Scientist: The target is a DUF4144 family protein from Photobacterium sanguinicancri: MVSWPAILKLEGDSELTYFASQAQWNDSDDVHQAIYSDEDMLIDVTGKIFKLLEQPTQASLSMPEPVPSSSTIQLRSDNTSLYLDQICDLIKLHQSCIGDCCIAKISFPSIKHAIQSLAPAK

Our starting nanobody, the first working design, is: EVQLQASGGGLVQPGGSLRLSCAASGITGPLNSMSWYRQAPGKQREVVATIFLNGSTVYQDSVEGRFTISRDMAKNTVYLQMNSLKPEDTAVYFCNAIKIDTSLRVYWGQGTQVTVSS

Predicted structure:
Amino acid sequence: MVSWPAILKLEGDSELTYFASQAQWNDSDDVHQAIYSDEDMLIDVTGKIFKLLEQPTQASLSMPEPVPSSSTIQLRSDNTSLYLDQICDLIKLHQSCIGDCCIAKISFPSIKHAIQSLAPAK
Amino acid sequence: EVQLQASGGGLVQPGGSLRLSCAASGITGPLNSMSWYRQAPGKQREVVATIFLNGSTVYQDSVEGRFTISRDMAKNTVYLQMNSLKPEDTAVYFCNAIKIDTSLRVYWGQGTQVTVSS
């Protein structure tokens, strides 16, 4: 299962999205209304990669009006994992995308620290 | 289209050696890492060895000192030299490659069987 916090990485987009918990993930309407490709991934605090899969619900199959299928995004792991320096590479691309200053190196002591660096400021 | 082609598996006696190879084709530019994973019957797939773009390597504790990962950058090919093989090393071995640019791309090859049995 997912070990929170986690980050969402979309194909072709260097910006990363932080999620603190399963509850936050479940409550994020924008996430569950999106259409995902095979190169969209959730990466958890242990570095494990999860694929995002859409399945229709029984409710959406029985309704004449299109019901948002947001409740059916499934996270499936194939036991592929990233190492810390690869997480740091993703964070470097994210920081460059949002226009951060010229920082030559981003370094963290662990994957947990790296992912937590993306949490919204309090 | 990106393809990873793994080869070199086989049947060997305990204490024997095998060399696996995995060639990557259809990839432009360098790969951030290439790895060998293995999956024994009834177990989850696990990483065995990884080589990074800068040449550094990481090994699973149970194979360190017996297995050596190496690569040919010009051919985008990774090798796994497996020495002092044990029955516990019996598994299907898969090669993996990771490329990071604006997208995170993960590639898998088909497995090659390694069997260590007397």
């Amino acid at each position: 299962m997912v070990s929170w916090p986690a980050i969402l990485k979309l194909e072709g987009d260097s910006e990363l999205t932080y999620f603190a918990s399963q509850a936050q993930w479940n409550d994020s309407d924008d996430v569950h209304q999106a259409i995902y490709s095979d190169e969209d991934m959730l990466i958890d605090v242990t570095g494990k990669i999860f694929k995002l899969l859409e399945q229709p619900t029984q409710a959406s199959l029985s309704m004449p009006e299109p019901v948002p299928s947001s409740s059916t995004i499934q996270l499936r792991s194939d036991n592929t994992s990233l190492y810390l320096d690869q997480i740091c590479d993703l964070i470097k691309l994210h920081q460059s995308c949002i226009g951060d200053c010229c920082i030559a190196k981003i370094s963290f002591p662990s994957i947990k620290h790296a992912i937590q660096s993306l949490a919204p400021a309090k | 289209e990106v393809q990873l082609q793994a080869s070199g598996g086989g049947l060997v006696q305990p204490g024997g050696s095998l060399r696996l190879s995995c060639a990557a084709s259809g990839i432009t530019g360098p790969l951030n890492s290439m790895s060998w994973y293995r999956q024994a019957p009834g177990k989850q797939r696990e990483v065995v060895a990884t080589i990074f773009l800068n040449g550094s390597t990481v090994y699973q504790d149970s194979v360190e000192g017996r297995f050596t990962i190496s690569r040919d950058m010009a051919k985008n090919t990774v090798y796994l030299q497996m020495n002092s093989l044990k029955p516990e090393d019996t598994a299907v071995y898969f090669c993996n490659a990771i490329k990071i640019d604006t997208s995170l791309r993960v590639y898998w090859g088909q497995g090659t069987q390694v069997t260590v049995s007397s």

Where does it sit?

Colleague: Numbering each chain sequentially, without an antibody scheme, CDR1 and CDR2 meet the target's Tyr83 and helical Gln86. CDR3 covers the target's hydrophobic Met41, Leu82 and Leu90, hydrogen-bonds along its Lys9 to Asp13 stretch, and forms a salt bridge with its Glu39. All structures and binding outcomes here are computed, not measured.

Scientist: The first step is N96S. Should it keep, gain or lose binding?

Colleague: It is predicted to lose binding. The binder's Asn96, in CDR3, only grazes target Thr80, and with serine no reliable pose emerges. So faint a contact hardly explains the loss.

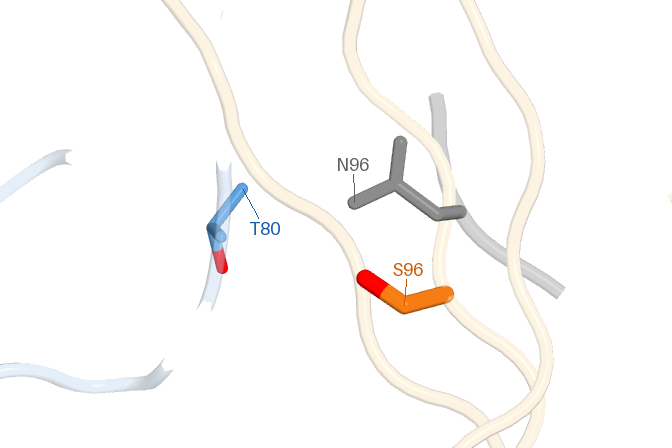
N96S is shown near target Thr80, with the old side chain gray, the new one orange and target residues blue. Dashes in these pictures mark polar contacts in a single prediction; the text counts only contacts that most of the models share.

Scientist: True or false: T50A, F52Y and I100V together favor binding.

Colleague: False; they are predicted to disfavor it. The binder's Thr50 hydrogen-bonds to target Tyr83, while its Phe52 rests against target Tyr83 and Gln86, and its Ile100 against target Gln86 and Asp89. Alanine cannot make that hydrogen bond, but the variant's placement is uncertain and no single mutation can be blamed.

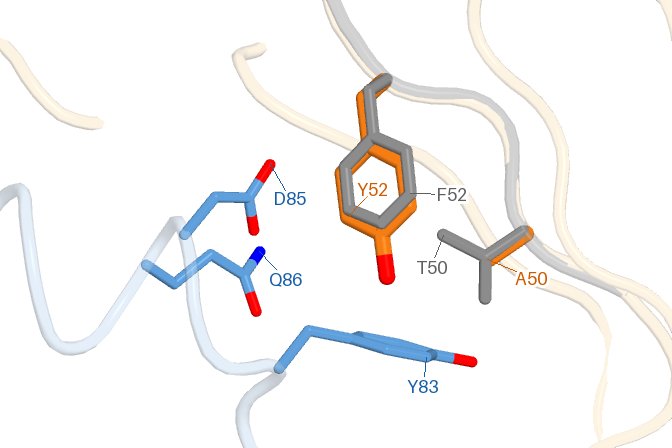
F52Y and T50A are laid onto the earlier pose beside target Tyr83, Asp85 and Gln86.

Scientist: Do N32Y, F52N and L104M leave affinity intact?

Colleague: No, predicted affinity drops. Beforehand, binder Asn32 brushes target Asp89, binder Phe52 covers target Tyr83 and Gln86, and binder Leu104 nestles among target Met41, Leu82 and Leu90. Afterward there is no convincing pose. Disturbed packing at either of the latter two sites could contribute.

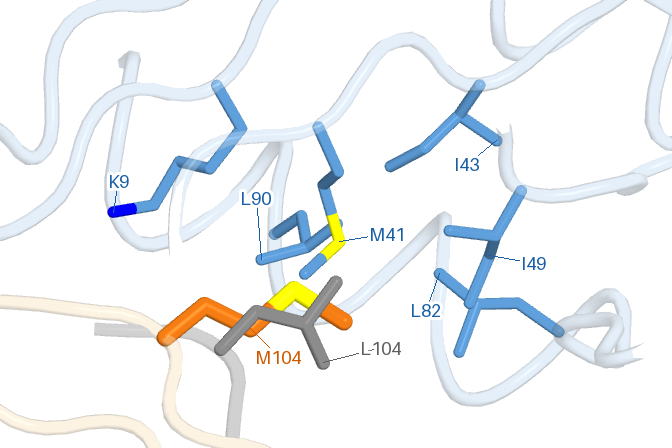
L104M is shown among target residues including Met41, Leu82 and Leu90.

Scientist: If T50E were the only difference, would binding remain the same?

Colleague: No, it is expected to decrease. The binder's Thr50 offers target Tyr83 both a hydrogen bond and compact packing. Glutamate, longer and charged, may not fit there, though there is no trustworthy pose to check.

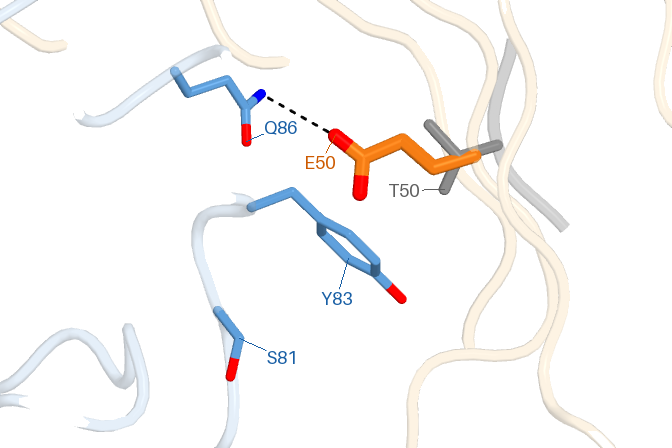
T50E is shown with target Ser81, Tyr83 and Gln86.

Scientist: Would S33V, I98L and V106L keep, gain or lose binding?

Colleague: The prediction is a loss, so the starting sequence remains the working design. Binder Ser33 hydrogen-bonds to target Gln86, which valine's side chain cannot do. The binder's Ile98 and Val106 touch target Leu82 and Met41 respectively, and leucines would reshape that surface. The variant docks unreliably, and these effects cannot be separated.

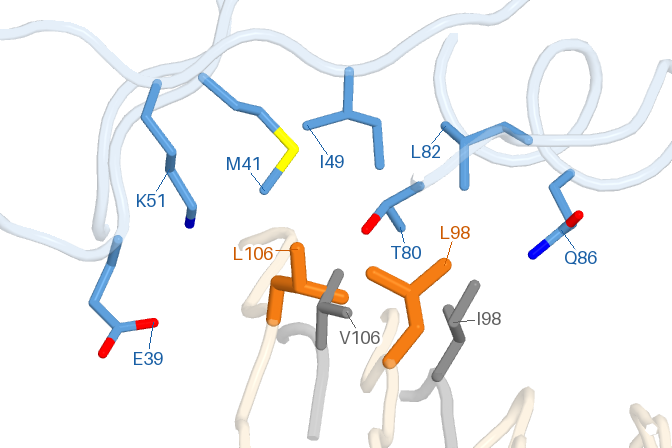
V106L and I98L are shown near target residues including Met41, Thr80 and Leu82.

Scientist: True or false: F52L favors binding.

Colleague: True, in the prediction, and it joins the working design. The binder's Phe52 lies against target Tyr83 and Gln86, whereas leucine leans on target Asp85. Binder Gln44 also loses contact with target Asn79. A smaller hydrophobic side chain may fit the start of this helix more comfortably.

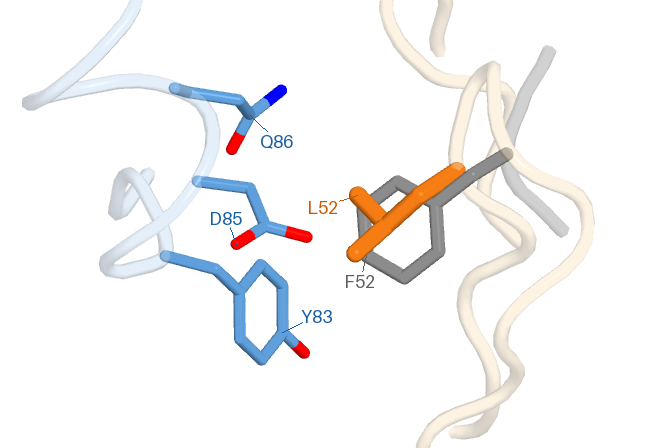
F52L is shown beside target Tyr83, Asp85 and Gln86.

Scientist: Do P30D, V58H and S103T leave affinity unchanged?

Colleague: No, predicted affinity actually increases, and all three are carried forward. Binder position 30 has no lasting target contact either way, and histidine at 58 meets target Tyr83 as valine does. Binder Thr103 keeps serine's contact with target Glu11 and hydrogen bond to the target's Gly12 backbone. It also reaches target Glu39, where binder Arg105 gives up some packing. The extra methyl may help, but no mutation is isolated.

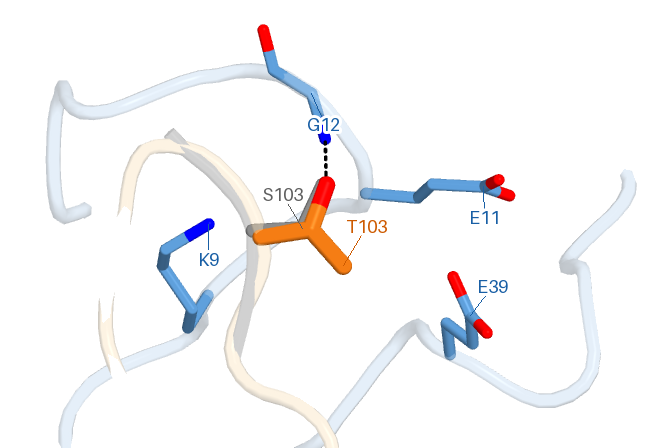
S103T is shown with target Lys9, Glu11, Gly12 and Glu39.

Scientist: With N96T as the only change to that design, would binding stay the same?

Colleague: No, it is predicted to fall sharply. The faint touch on target Thr80 disappears, as do hydrogen bonds from binder Asn32 to target Asp89 and from binder Thr102 to target Asp13, although binder Arg105 regains its packing. Since serine also fares poorly, asparagine may support the shape of CDR3.

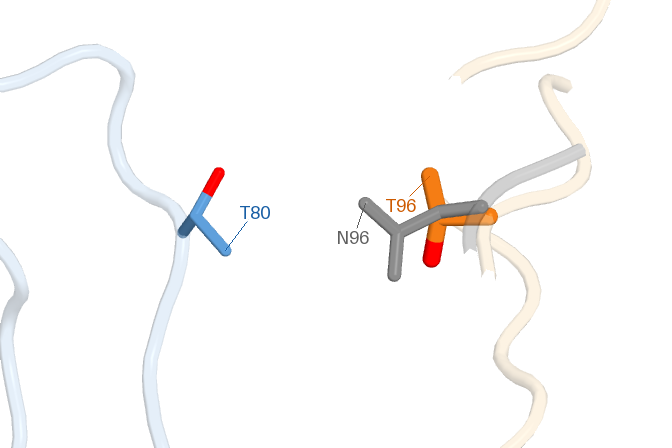
N96T is shown near target Thr80.

Scientist: Should L52F, I98L and T102P together keep, gain or lose binding?

Colleague: A large loss is predicted, with no dependable pose. Binder Leu52 and Ile98 contact target Tyr83 and Leu82 respectively, and the backbone of binder Thr102 bonds to target Lys9 and Asp13. Proline lacks an amide hydrogen and restricts the backbone, so it may break that pairing. However, this step also undoes the favorable F52L.

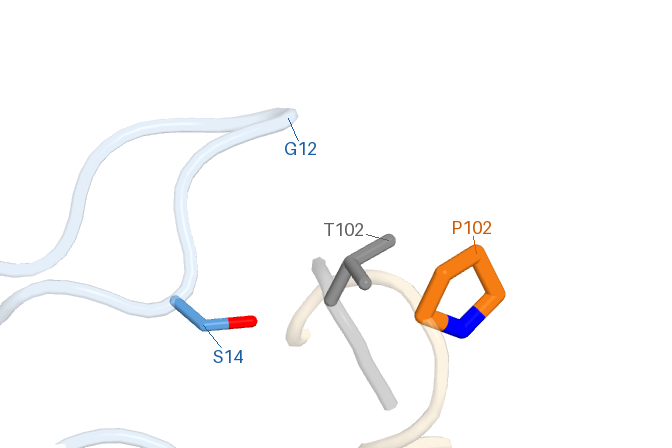
T102P is shown beside target Gly12 and Ser14.

Scientist: True or false: K99L favors binding.

Colleague: False; it strongly disfavors modelled binding. Neither lysine nor leucine at this CDR3 position consistently touches the target, so the contacts leave the result unexplained.

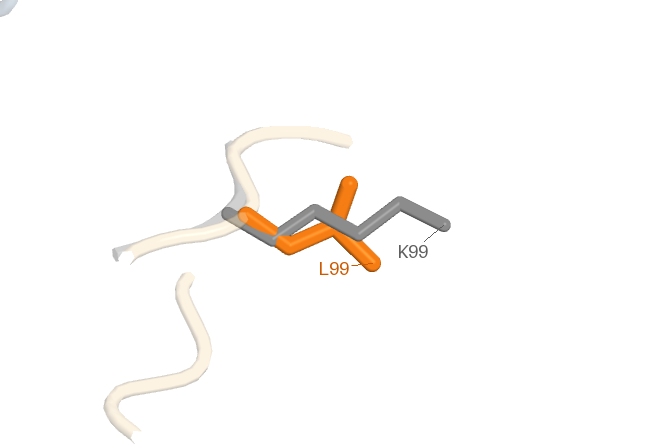
K99L is shown with no target residue close enough to draw.

Scientist: Does R105K leave affinity intact?

Colleague: No, computed affinity drops steeply. Binder Arg105 forms a salt bridge with target Glu39, while lysine merely rests against it. The binder's Thr102 and Thr103 also lose contacts with the target's Glu11 and Gly12 loop. Arginine's reach and broad charged group may hold this segment in place.

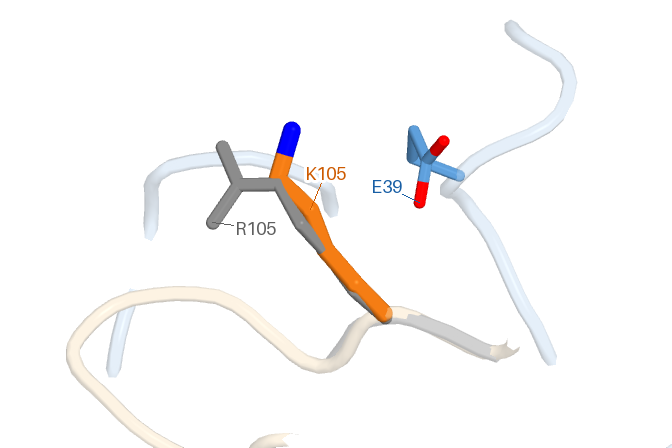
R105K is shown with target Glu39.

Scientist: If N32S were the only difference, would binding remain the same?

Colleague: No, it is expected to increase, and the working design takes it on. Binder Asn32, in CDR1, hydrogen-bonds to target Asp89; serine bonds to target Gln86 instead. The shorter side chain may be better placed for that part of the helix.

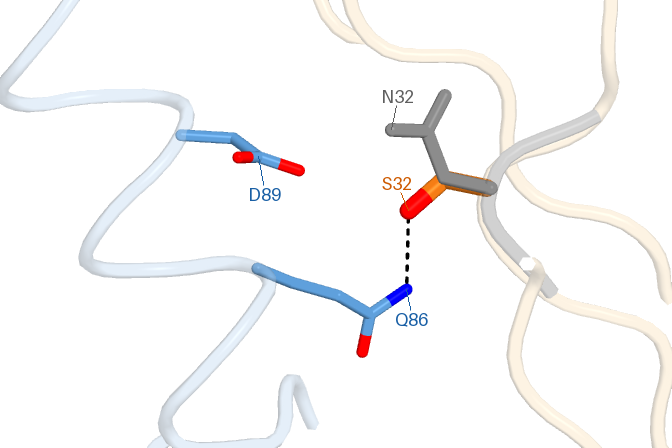
N32S is shown with target Gln86 and Asp89.

Scientist: Is I98W likely to keep, gain or lose binding?

Colleague: It is predicted to lose a great deal. Binder Ile98 touches target Leu82, and tryptophan adds target Met41 and Ile49. Yet despite extra packing elsewhere too, hydrogen bonds vanish between binder Thr50 and target Tyr83, and between binder Thr103 and target Gly12. The bulky ring may push those partners out of alignment.

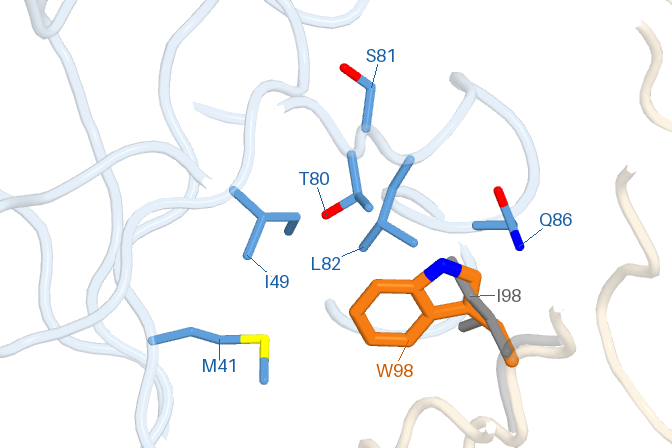
I98W is shown among target residues including Met41, Ile49 and Leu82.

Scientist: True or false: L104F favors binding.

Colleague: False; predicted binding is much weaker. Phenylalanine retains leucine's contacts with target Met41 and Leu90 and adds target Ile49 and Leu82. Meanwhile, binder Thr102 loses its backbone bond to target Asp13, and binder Thr103 lets go of target Glu11 and Gly12. Again, added bulk seems to cost the neighboring loop its grip.

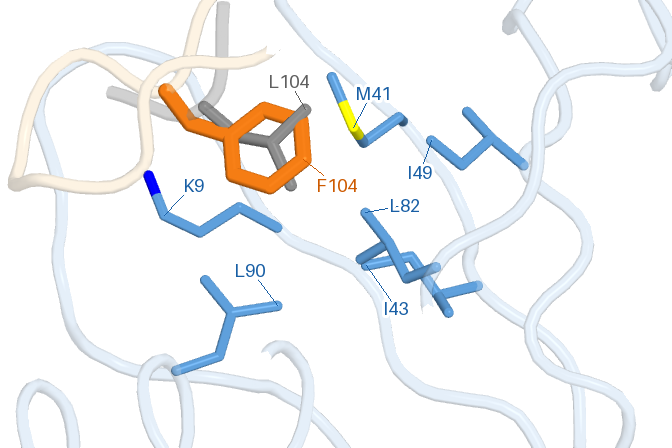
L104F is shown among target residues including Met41, Ile49, Leu82 and Leu90.

Scientist: Does T102V leave affinity intact?

Colleague: Yes, predicted affinity is about the same, and the working design keeps threonine. Valine preserves the backbone bond to target Lys9 and packing against target Gly12. Backbone bonds to target Gly12 and Asp13 go, while binder Trp108 gains a hydrogen bond to target Asp78, perhaps compensating. The hydroxyl appears dispensable.

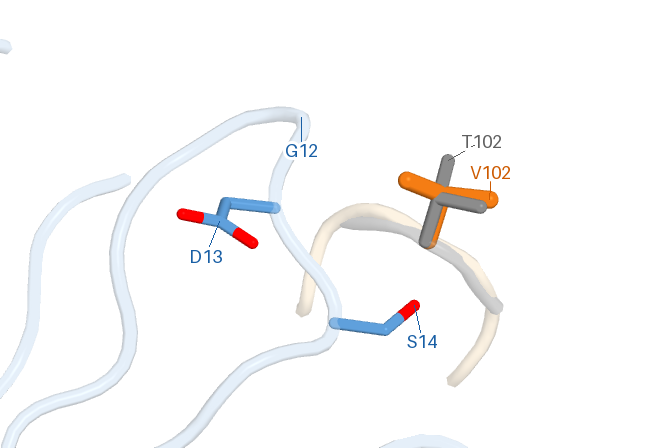
T102V is shown beside target Gly12, Asp13 and Ser14.

Scientist: With T50K alone, would binding remain the same?

Colleague: No, it is predicted to decrease. The nanobody adopts a different pose, trading threonine's contacts with target Tyr83 for a lysine hydrogen bond to the target's Ile35 backbone. Long side chains of either charge seem unable to replace threonine's close fit.

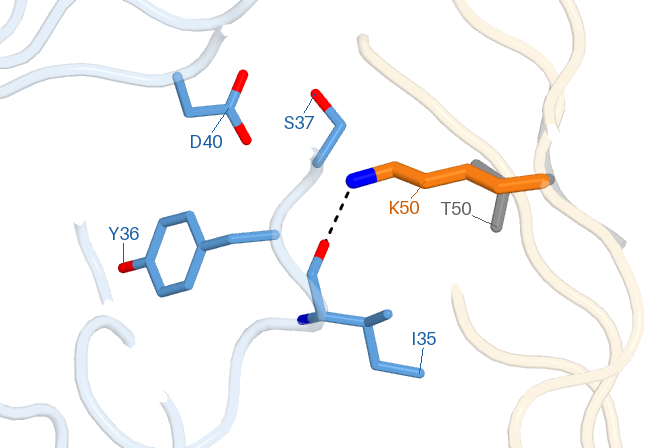
T50K is shown with the old binder laid onto the new pose, near target Ile35, Tyr36, Ser37 and Asp40.

Scientist: Which design comes out best?

Colleague: The one carrying P30D, N32S, F52L, V58H and S103T, predicted to bind far better than the start, with a confidently modelled interface: EVQLQASGGGLVQPGGSLRLSCAASGITGDLSSMSWYRQAPGKQREVVATILLNGSTHYQDSVEGRFTISRDMAKNTVYLQMNSLKPEDTAVYFCNAIKIDTTLRVYWGQGTQVTVSS

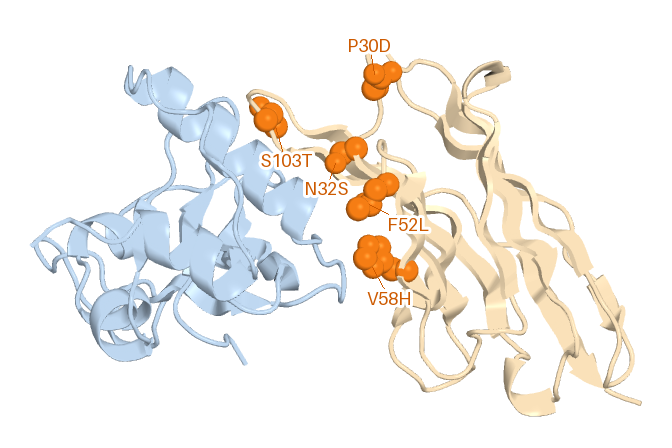
The final complex shows the target in pale blue and the binder in pale orange, with side chains that differ from the start as orange spheres.

Scientist: So what does this target want from a binder?

Colleague: The predictions favor compact side chains around the target's Tyr83, Asp85 and Gln86. On the binder, that means Ser32, Ser33, Thr50 and Asn54 for hydrogen bonds, and leucine at 52 for packing, with His58 alongside. For the target's Met41, Leu82 and Leu90, they favor medium-sized aliphatic residues: binder Ile98, Ile100, Leu104 and Val106. The target's Lys9 to Asp13 stretch suits threonine or valine at binder position 102 and a small hydroxyl side chain at 103, while target Glu39 prefers arginine at 105.

They argue against long charged residues at binder position 50, aromatic bulk at 98 or 104, and casually replacing the binder's Asn96 or Lys99, which appear to matter despite scarcely meeting the target.